User: The target is the Hpt domain-containing protein from Ferrimonas.

Target sequence: MAVILNETCIDNLAADAGEDLLGELITVFIDEMEHRQEQVREANVMGQYQELAHSIKGSALTFGADALAEIAKEIEHRSKDQDQEVTAKLPELELCLKQTREQYQNYLNKLP

Starting nanobody, numbered sequentially: EVQLVESGGGLVQAGGSLRLSCVASGIDIDDSDLAWYRQPPGNERDWVATIFAFSTLYADSVKGRFTVSRDNAKNTLYLQMNSLEPEDTATYYCWDFRNAIWGQGTLVTVSS

Structure prediction before any mutation:
């Protein structure tokens, strides 16, 4: 089962981007996931699901949100295939977005 | 395969302006989190700016003088540098957060 927050990926991000920038980067990621959650609630056509899932997957991979990346990948794939069962996956995506934001907020709160 | 190629560097007088380009392949600039870094001669690489889906962050030393933008049609990230100072002399790099890929850099020299 994929992890919600991959600490190794976060450590690598901090090493590459700069340790003192990490808090700002995580803050931006949390804010982005909040915007994406609102967009998911408003989406109602396959093209919107595909675009949102693609964007969520990209950000999730960047920040090590592996569980979110997995479900976003599946939704993107099903949407490309016009698979109507994708709508049954949207509540799972919304839950994962919420859990991801909570975990990253907790991580942010523990930074020095 | 992801690749970033910087260009537009050169020699410029203090107070002048210059625009750098970072042409991307293998990623979609529109949905990518991308950054500019710079490495002054003989020093460590410093963060300059990062563009996200909903926000752009700037280092305090460049706020109000530098602007990051995207041109989706050309899959290119820009750094517009105004009011250049000798302290801005550096090799400028573009960086893709998701793939942790650097470009080769473009040298900017600001003379007094």
């Amino acid at each position: 089962m994929a992890v919600i927050l991959n600490e190794t990926c976060i450590d690598n991000l901090a090493a590459d981007a700069g340790e003192d920038l990490l808090g700002e980067l995580i803050t931006v990621f949390i804010d982005e996931m909040e915007h994406r959650q609102e967009q998911v609630r408003e989406a109602n056509v396959m093209g919107q699901y595909q675009e949102l899932a693609h964007s969520i997957k990209g950000s999730a991979l960047t920040f090590g949100a592996d569980a979110l990346a997995e479900i976003a990948k599946e939704i993107e794939h099903r949407s490309k295939d016009q698979d109507q069962e994708v709508t049954a996956k949207l509540p799972e995506l919304e839950l994962c977005l919420k859990q991801t934001r909570e975990q990253y907020q907790n991580y942010l709160n523990k930074l020095p | 395969e992801v690749q970033l190629v910087e260009s537009g560097g050169g020699l410029v007088q203090a107070g002048g302006s210059l625009r750098l380009s970072c042409v991307a392949s293998g990623i979609d600039i529109d949905d990518s989190d991308l950054a500019w870094y710079r490495q002054p001669p003989g020093n460590e690489r410093d963060w300059v700016a990062t563009i996200f889906a909903f926000s752009t962050l700037y280092a305090d030393s460049v706020k109000g003088r530098f602007t990051v933008s995207r041109d989706n049609a050309k899959n290119t990230l820009y750094l517009q540098m105004n009011s250049l100072e000798p302290e801005d002399t550096a090799t400028y790099y573009c960086w893709d957060f998701r793939n942790a890929i650097w470009g080769q850099g473009t040298l900017v020299t600001v003379s007094s």

Every structure and binding effect discussed here is computed, not measured.

Consider binder edits F54I and F97W. In CDR2, F54 packs against target E32, H35 and R36; in CDR3, F97 touches target L13 and L25. Does the pair raise, lower or preserve binding?

Advisor: It sharply lowers predicted binding. No reliable pose emerges, and neither edit can be singled out. The starting nanobody remains the reference, the best design so far.

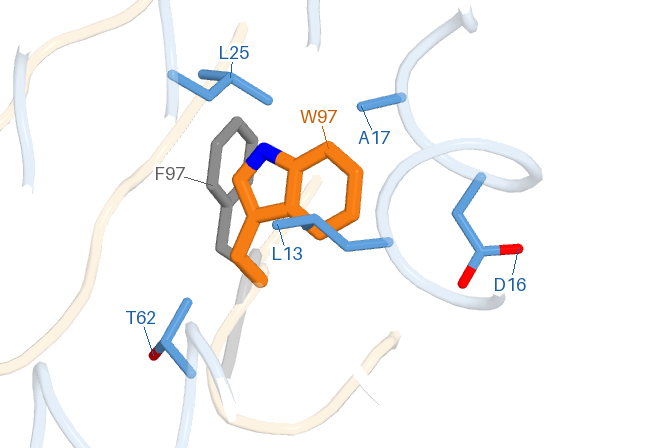
F97W overlaid on the earlier pose, with the old side chain gray, the new one orange, and target L13, D16, A17, L25 and T62 blue. In every panel, a dashed line is a polar contact in that particular model; a bond that most other predictions lack is treated as absent in the text.

User: Does F54I alone, replacing the ring against target E32, H35 and R36, make the association less stable?

Advisor: Yes, the predicted association is much less stable, with no dependable pose. In this setting, the interface may rely on the ring's broad surface. The reference stands.

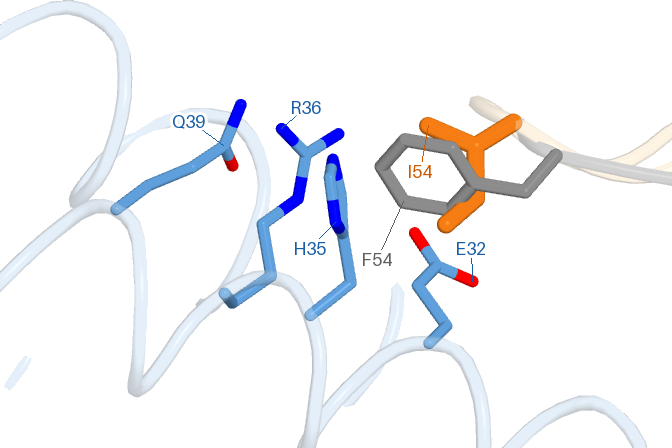
F54I with target E32, H35, R36 and Q39.

User: Is the interaction likely to be reinforced by F97W alone, enlarging the ring that meets target L13 and L25?

Advisor: No, it is likely undermined, so the edit is dropped. The pose is uncertain, leaving no contacts to explain the loss.

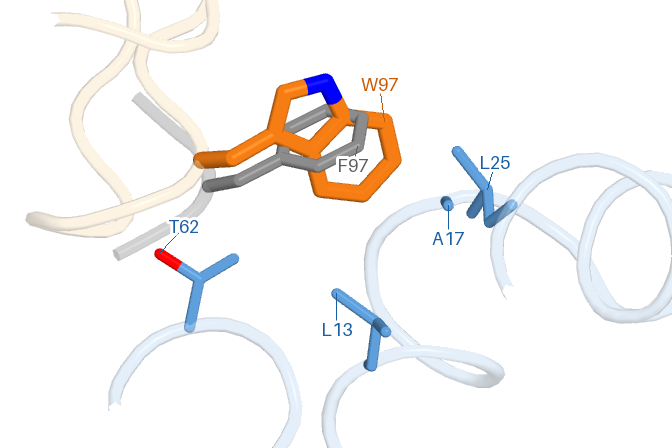
F97W with target L13, A17, L25 and T62.

User: Consider D31V with F97L. Binder D31, in CDR1, rests on target H54, and F97 on target L13 and L25. What happens to binding?

Advisor: Predicted binding rises greatly, and this becomes the reference. V31 touches target H54 and S55, while L97 keeps only L13. Valine may help by packing without the cost of burying a charge, but the credit belongs to the pair.

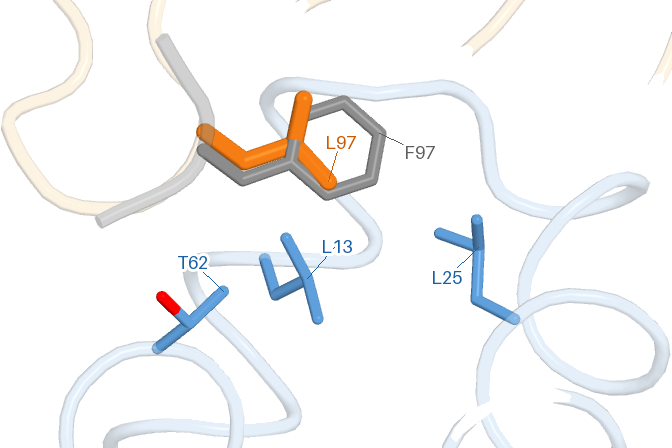
F97L with target L13, L25 and T62.

User: Binder V31 now meets target H54 and S55, and F54 still meets target E32, H35 and R36. Do V31D and F54I make the association less stable?

Advisor: Yes, it is predicted to be far less stable, and the reference stays. No pose is trustworthy. Restoring the charge and removing the ring could both contribute.

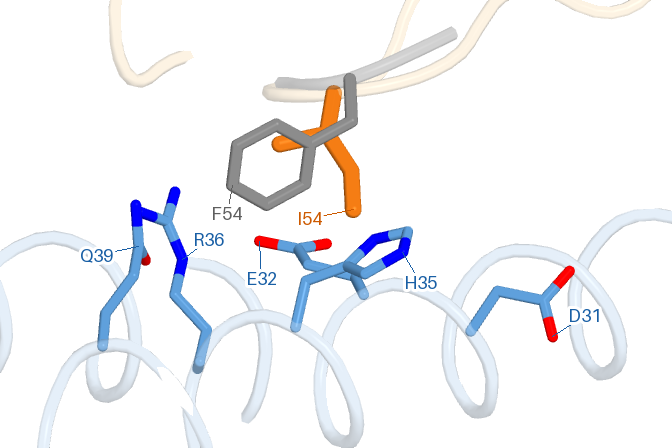
F54I with the target's D31, E32, H35, R36 and Q39.

User: Are F54I and L97W likely to reinforce the interaction? F54 lies against target E32, H35 and R36, and L97 against target L13.

Advisor: No, they likely undermine it severely, and neither is kept. The binder adopts a different pose, where I54 has no consistent contact. W97 packs against target Q39, A43, Q48, E51 and L52 and hydrogen bonds to E51. These contacts apparently cannot replace the original arrangement.

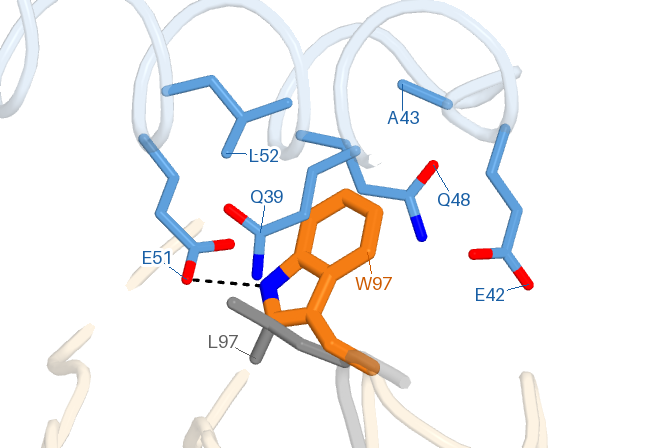
L97W, with the old binder overlaid on the new pose, near target Q39, E42, A43, Q48, E51 and L52.

User: Consider L97W alone, replacing the leucine that touches target L13. Does it raise, lower or preserve binding?

Advisor: It lowers predicted binding substantially, leaving no convincing pose. Tryptophan seems poorly accommodated in this reference, which stays unchanged.

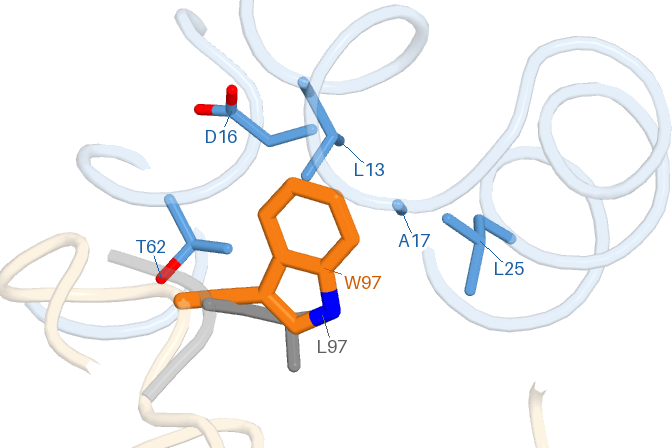
L97W overlaid on the earlier pose, near target L13, D16, A17, L25 and T62.

User: Binder D33, in CDR1, sits near the like-charged target E32 in the starting design, and L97 touches target L13. Do D33I and L97W make the association less stable?

Advisor: No, the predicted association becomes more stable, making this the reference. I33 packs against target T62 and F63, while W97 spans L13, D16, A17, L21 and L25. Binder D28 gains a hydrogen bond to target H54, and binder T50 reaches target L25. Binder Y37 and W95 lose contact with target A17, including Y37's hydrogen bond to its backbone.

Only D33I separates this from the preceding design, so it accounts for the turnaround. Replacing charge repulsion with hydrophobic packing probably lets the binder settle where tryptophan fits.

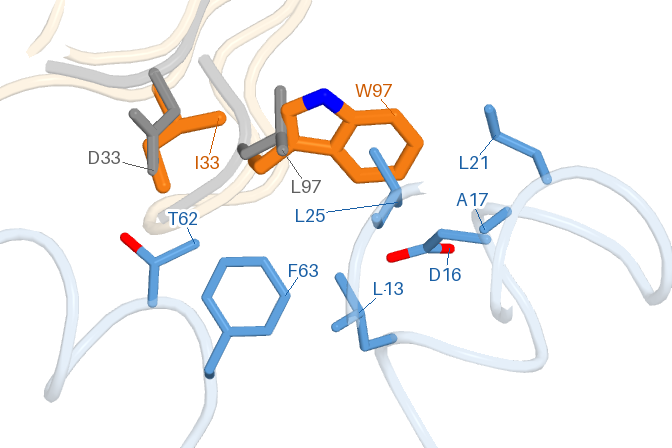
L97W and D33I with target L13, D16, A17, L21, L25, T62 and F63.

User: Are W97L and A100K likely to reinforce the interaction? W97 covers the target patch from L13 to L25, and A100, also in CDR3, grazes target D16.

Advisor: No, they likely undermine it, so the reference holds. K100 forms a salt bridge with target D16, but L97 only brushes L13 and T62, and binder D28 loses its hydrogen bond to target H54. The salt bridge may not repay the lost packing, though the edits' effects are not separated.

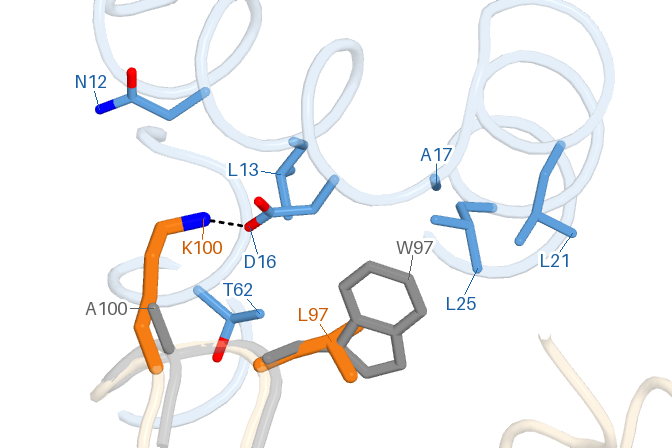
W97L and A100K with target N12, L13, D16, A17, L21, L25 and T62.

User: Consider F52I and F54T in CDR2. F52 contacts target L25, V28, E32 and F63. F54 packs on target E32, H35 and R36, with a backbone hydrogen bond to E32. How does binding respond?

Advisor: Predicted binding falls steeply, with no reliable pose, and both edits are discarded. Shrinking two neighboring aromatic residues plausibly removes too much hydrophobic surface.

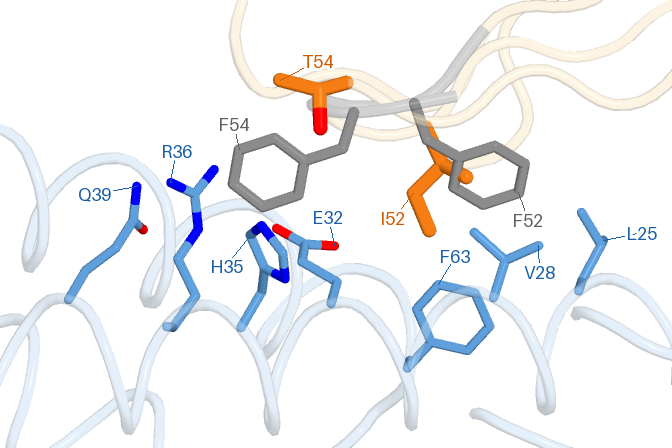
F52I and F54T with target L25, V28, E32, H35, R36, Q39 and F63.

User: Binder A53 hydrogen bonds through its backbone to target E32, and binder S55 lightly touches target V28 and E32. Do A53S and S55T make the association less stable?

Advisor: Yes, far less stable in the prediction, so the reference stays. The binder has no well-defined placement. Even small additions might disturb this loop's fit around target E32.

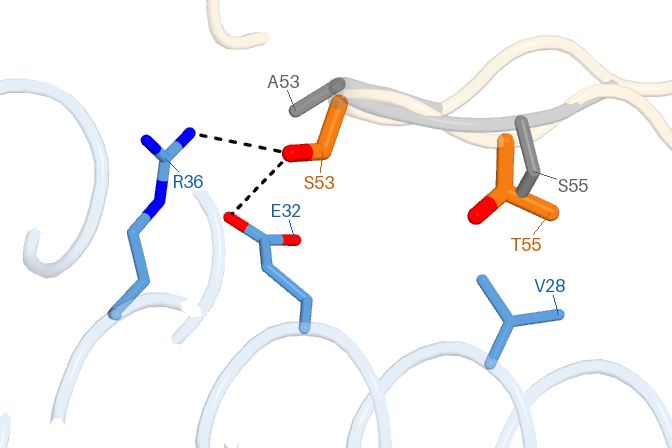
A53S and S55T with target V28, E32 and R36.

User: Is L57W likely to reinforce the interaction? L57, in CDR2, packs against target E24 and V28.

Advisor: No, it likely undermines it badly and is not kept. W57 touches target L21, E24, L25 and V28 and hydrogen bonds to E24. Binder V31 trades target H54 for G58 and a backbone hydrogen bond to T62, and binder I33 gains target L25. Binder W47 and T50 lose target L21 and L25, respectively. The bulky ring seems to shift the whole interface, though the contacts alone do not explain so large a loss.

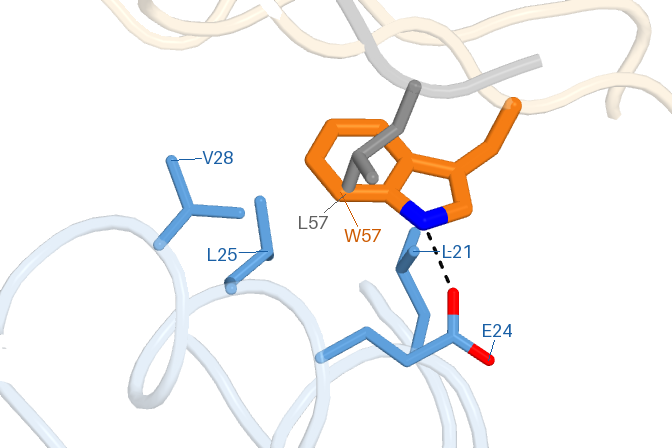
L57W with target L21, E24, L25 and V28.

User: Consider A53N and L57N. A53's backbone bonds to target E32, and L57 rests on target E24 and V28. Do they raise, lower or preserve binding?

Advisor: They lower predicted binding greatly, with no credible pose, and the reference remains. Asparagine could crowd position 53 or be too polar for the packing at 57.

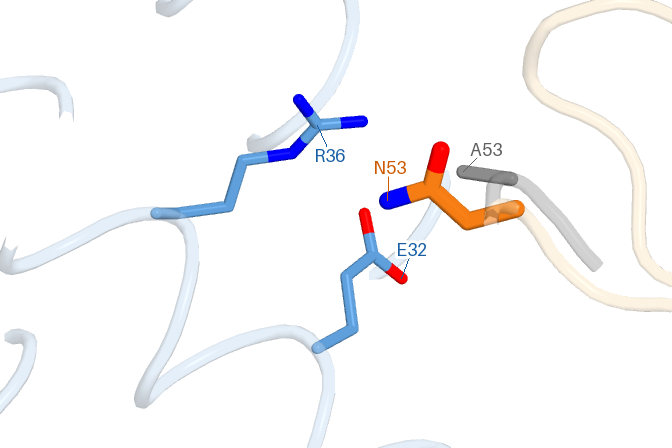
A53N with target E32 and R36.

User: Do V31N and F54G make the association less stable? V31 touches target H54 and S55, while F54 bonds to target E32 through its backbone and packs on E32, H35 and R36.

Advisor: Yes, the modelled association is much less stable and its pose unresolved, so neither is kept. Glycine removes the side chain and may loosen the loop, while asparagine makes a nonpolar contact polar. Either could matter.

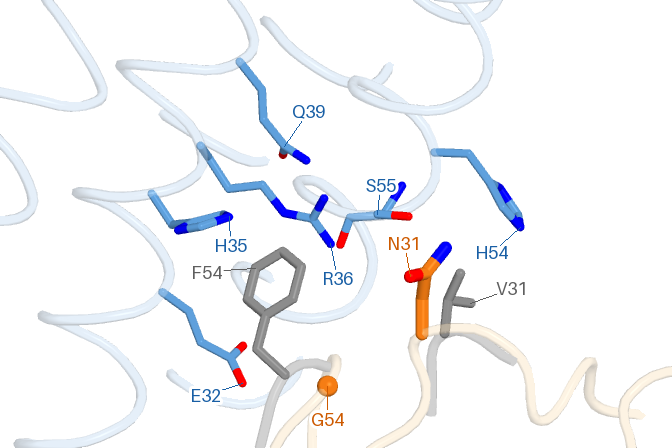
F54G and V31N overlaid on the earlier pose, near target E32, H35, R36, Q39, H54 and S55.

User: Is F54I likely to reinforce this reference's interaction? F54 has the same packing on target E32, H35 and R36, and its backbone bond to E32.

Advisor: Yes, it likely reinforces it, and this becomes the reference. I54 keeps all those contacts. Binder S55 adds a backbone hydrogen bond to target E32, and binder I33 reaches target S59.

This design differs from the earlier one that changed pose only by D33I. With the nearby repulsion gone, isoleucine may let CDR2 close around target E32 more snugly than phenylalanine does.

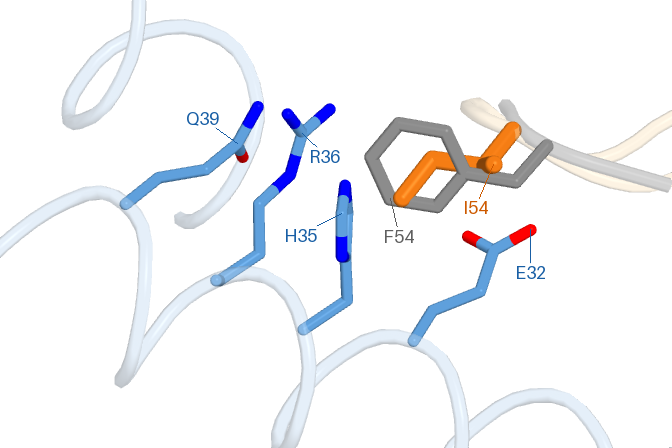
F54I with target E32, H35, R36 and Q39.

User: Consider D28P and L57A. Binder D28, in CDR1, hydrogen bonds to target H54, and L57 touches target E24. What happens to binding?

Advisor: Predicted binding drops sharply, with no dependable pose, and the reference stays. Proline lacks the carboxylate and constrains the loop, while alanine offers little packing. Their separate costs are unknown.

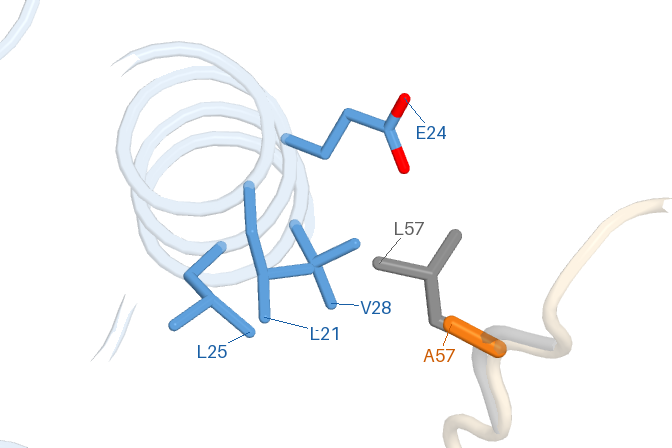
L57A overlaid on the earlier pose, near target L21, E24, L25 and V28.

User: Which design is best overall?

Advisor: The one carrying D31V, D33I, F54I and F97W. It is predicted to bind far better than the start, with a confidently modelled interface.

Its sequence: EVQLVESGGGLVQAGGSLRLSCVASGIDIDVSILAWYRQPPGNERDWVATIFAISTLYADSVKGRFTVSRDNAKNTLYLQMNSLEPEDTATYYCWDWRNAIWGQGTLVTVSS

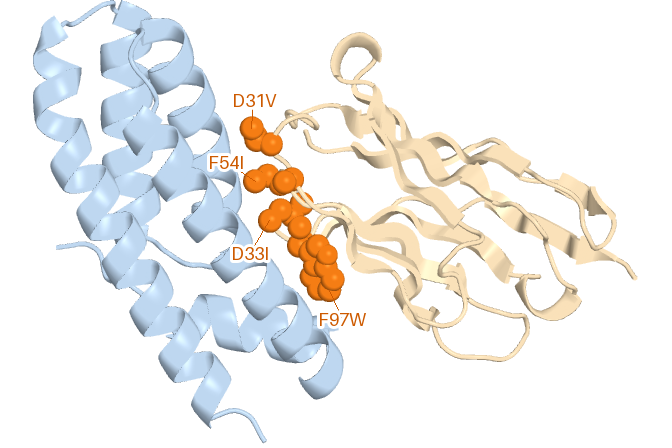
The whole final complex, with the target pale blue, the binder pale orange and side chains that differ from the start as orange spheres.

User: What does this target want from a binder?

Advisor: The predictions favor hydrophobic packing on its helices, supported by hydrogen bonds. The clearest preference is isoleucine over aspartate at binder position 33, against target S59, T62 and F63. With that in place, they favor tryptophan at 97 across the target patch from L13 to L25, and isoleucine at 54 against target E32, H35 and R36. Both fare poorly alongside binder D33.

The favored design also has aromatic F52 on target L25, V28, E32 and F63, a small A53, and backbone hydrogen bonds from binder positions 53 to 55 to target E32. Binder V31 and D28 meet target H54, and a medium-sized L57 meets target E24. Support for these is less direct, coming mostly from contacts and paired edits.

The predictions argue against negative charge at binder position 33, tryptophan at 57, and paired edits that strip CDR2's hydrophobic side chains or add polar bulk near target E32.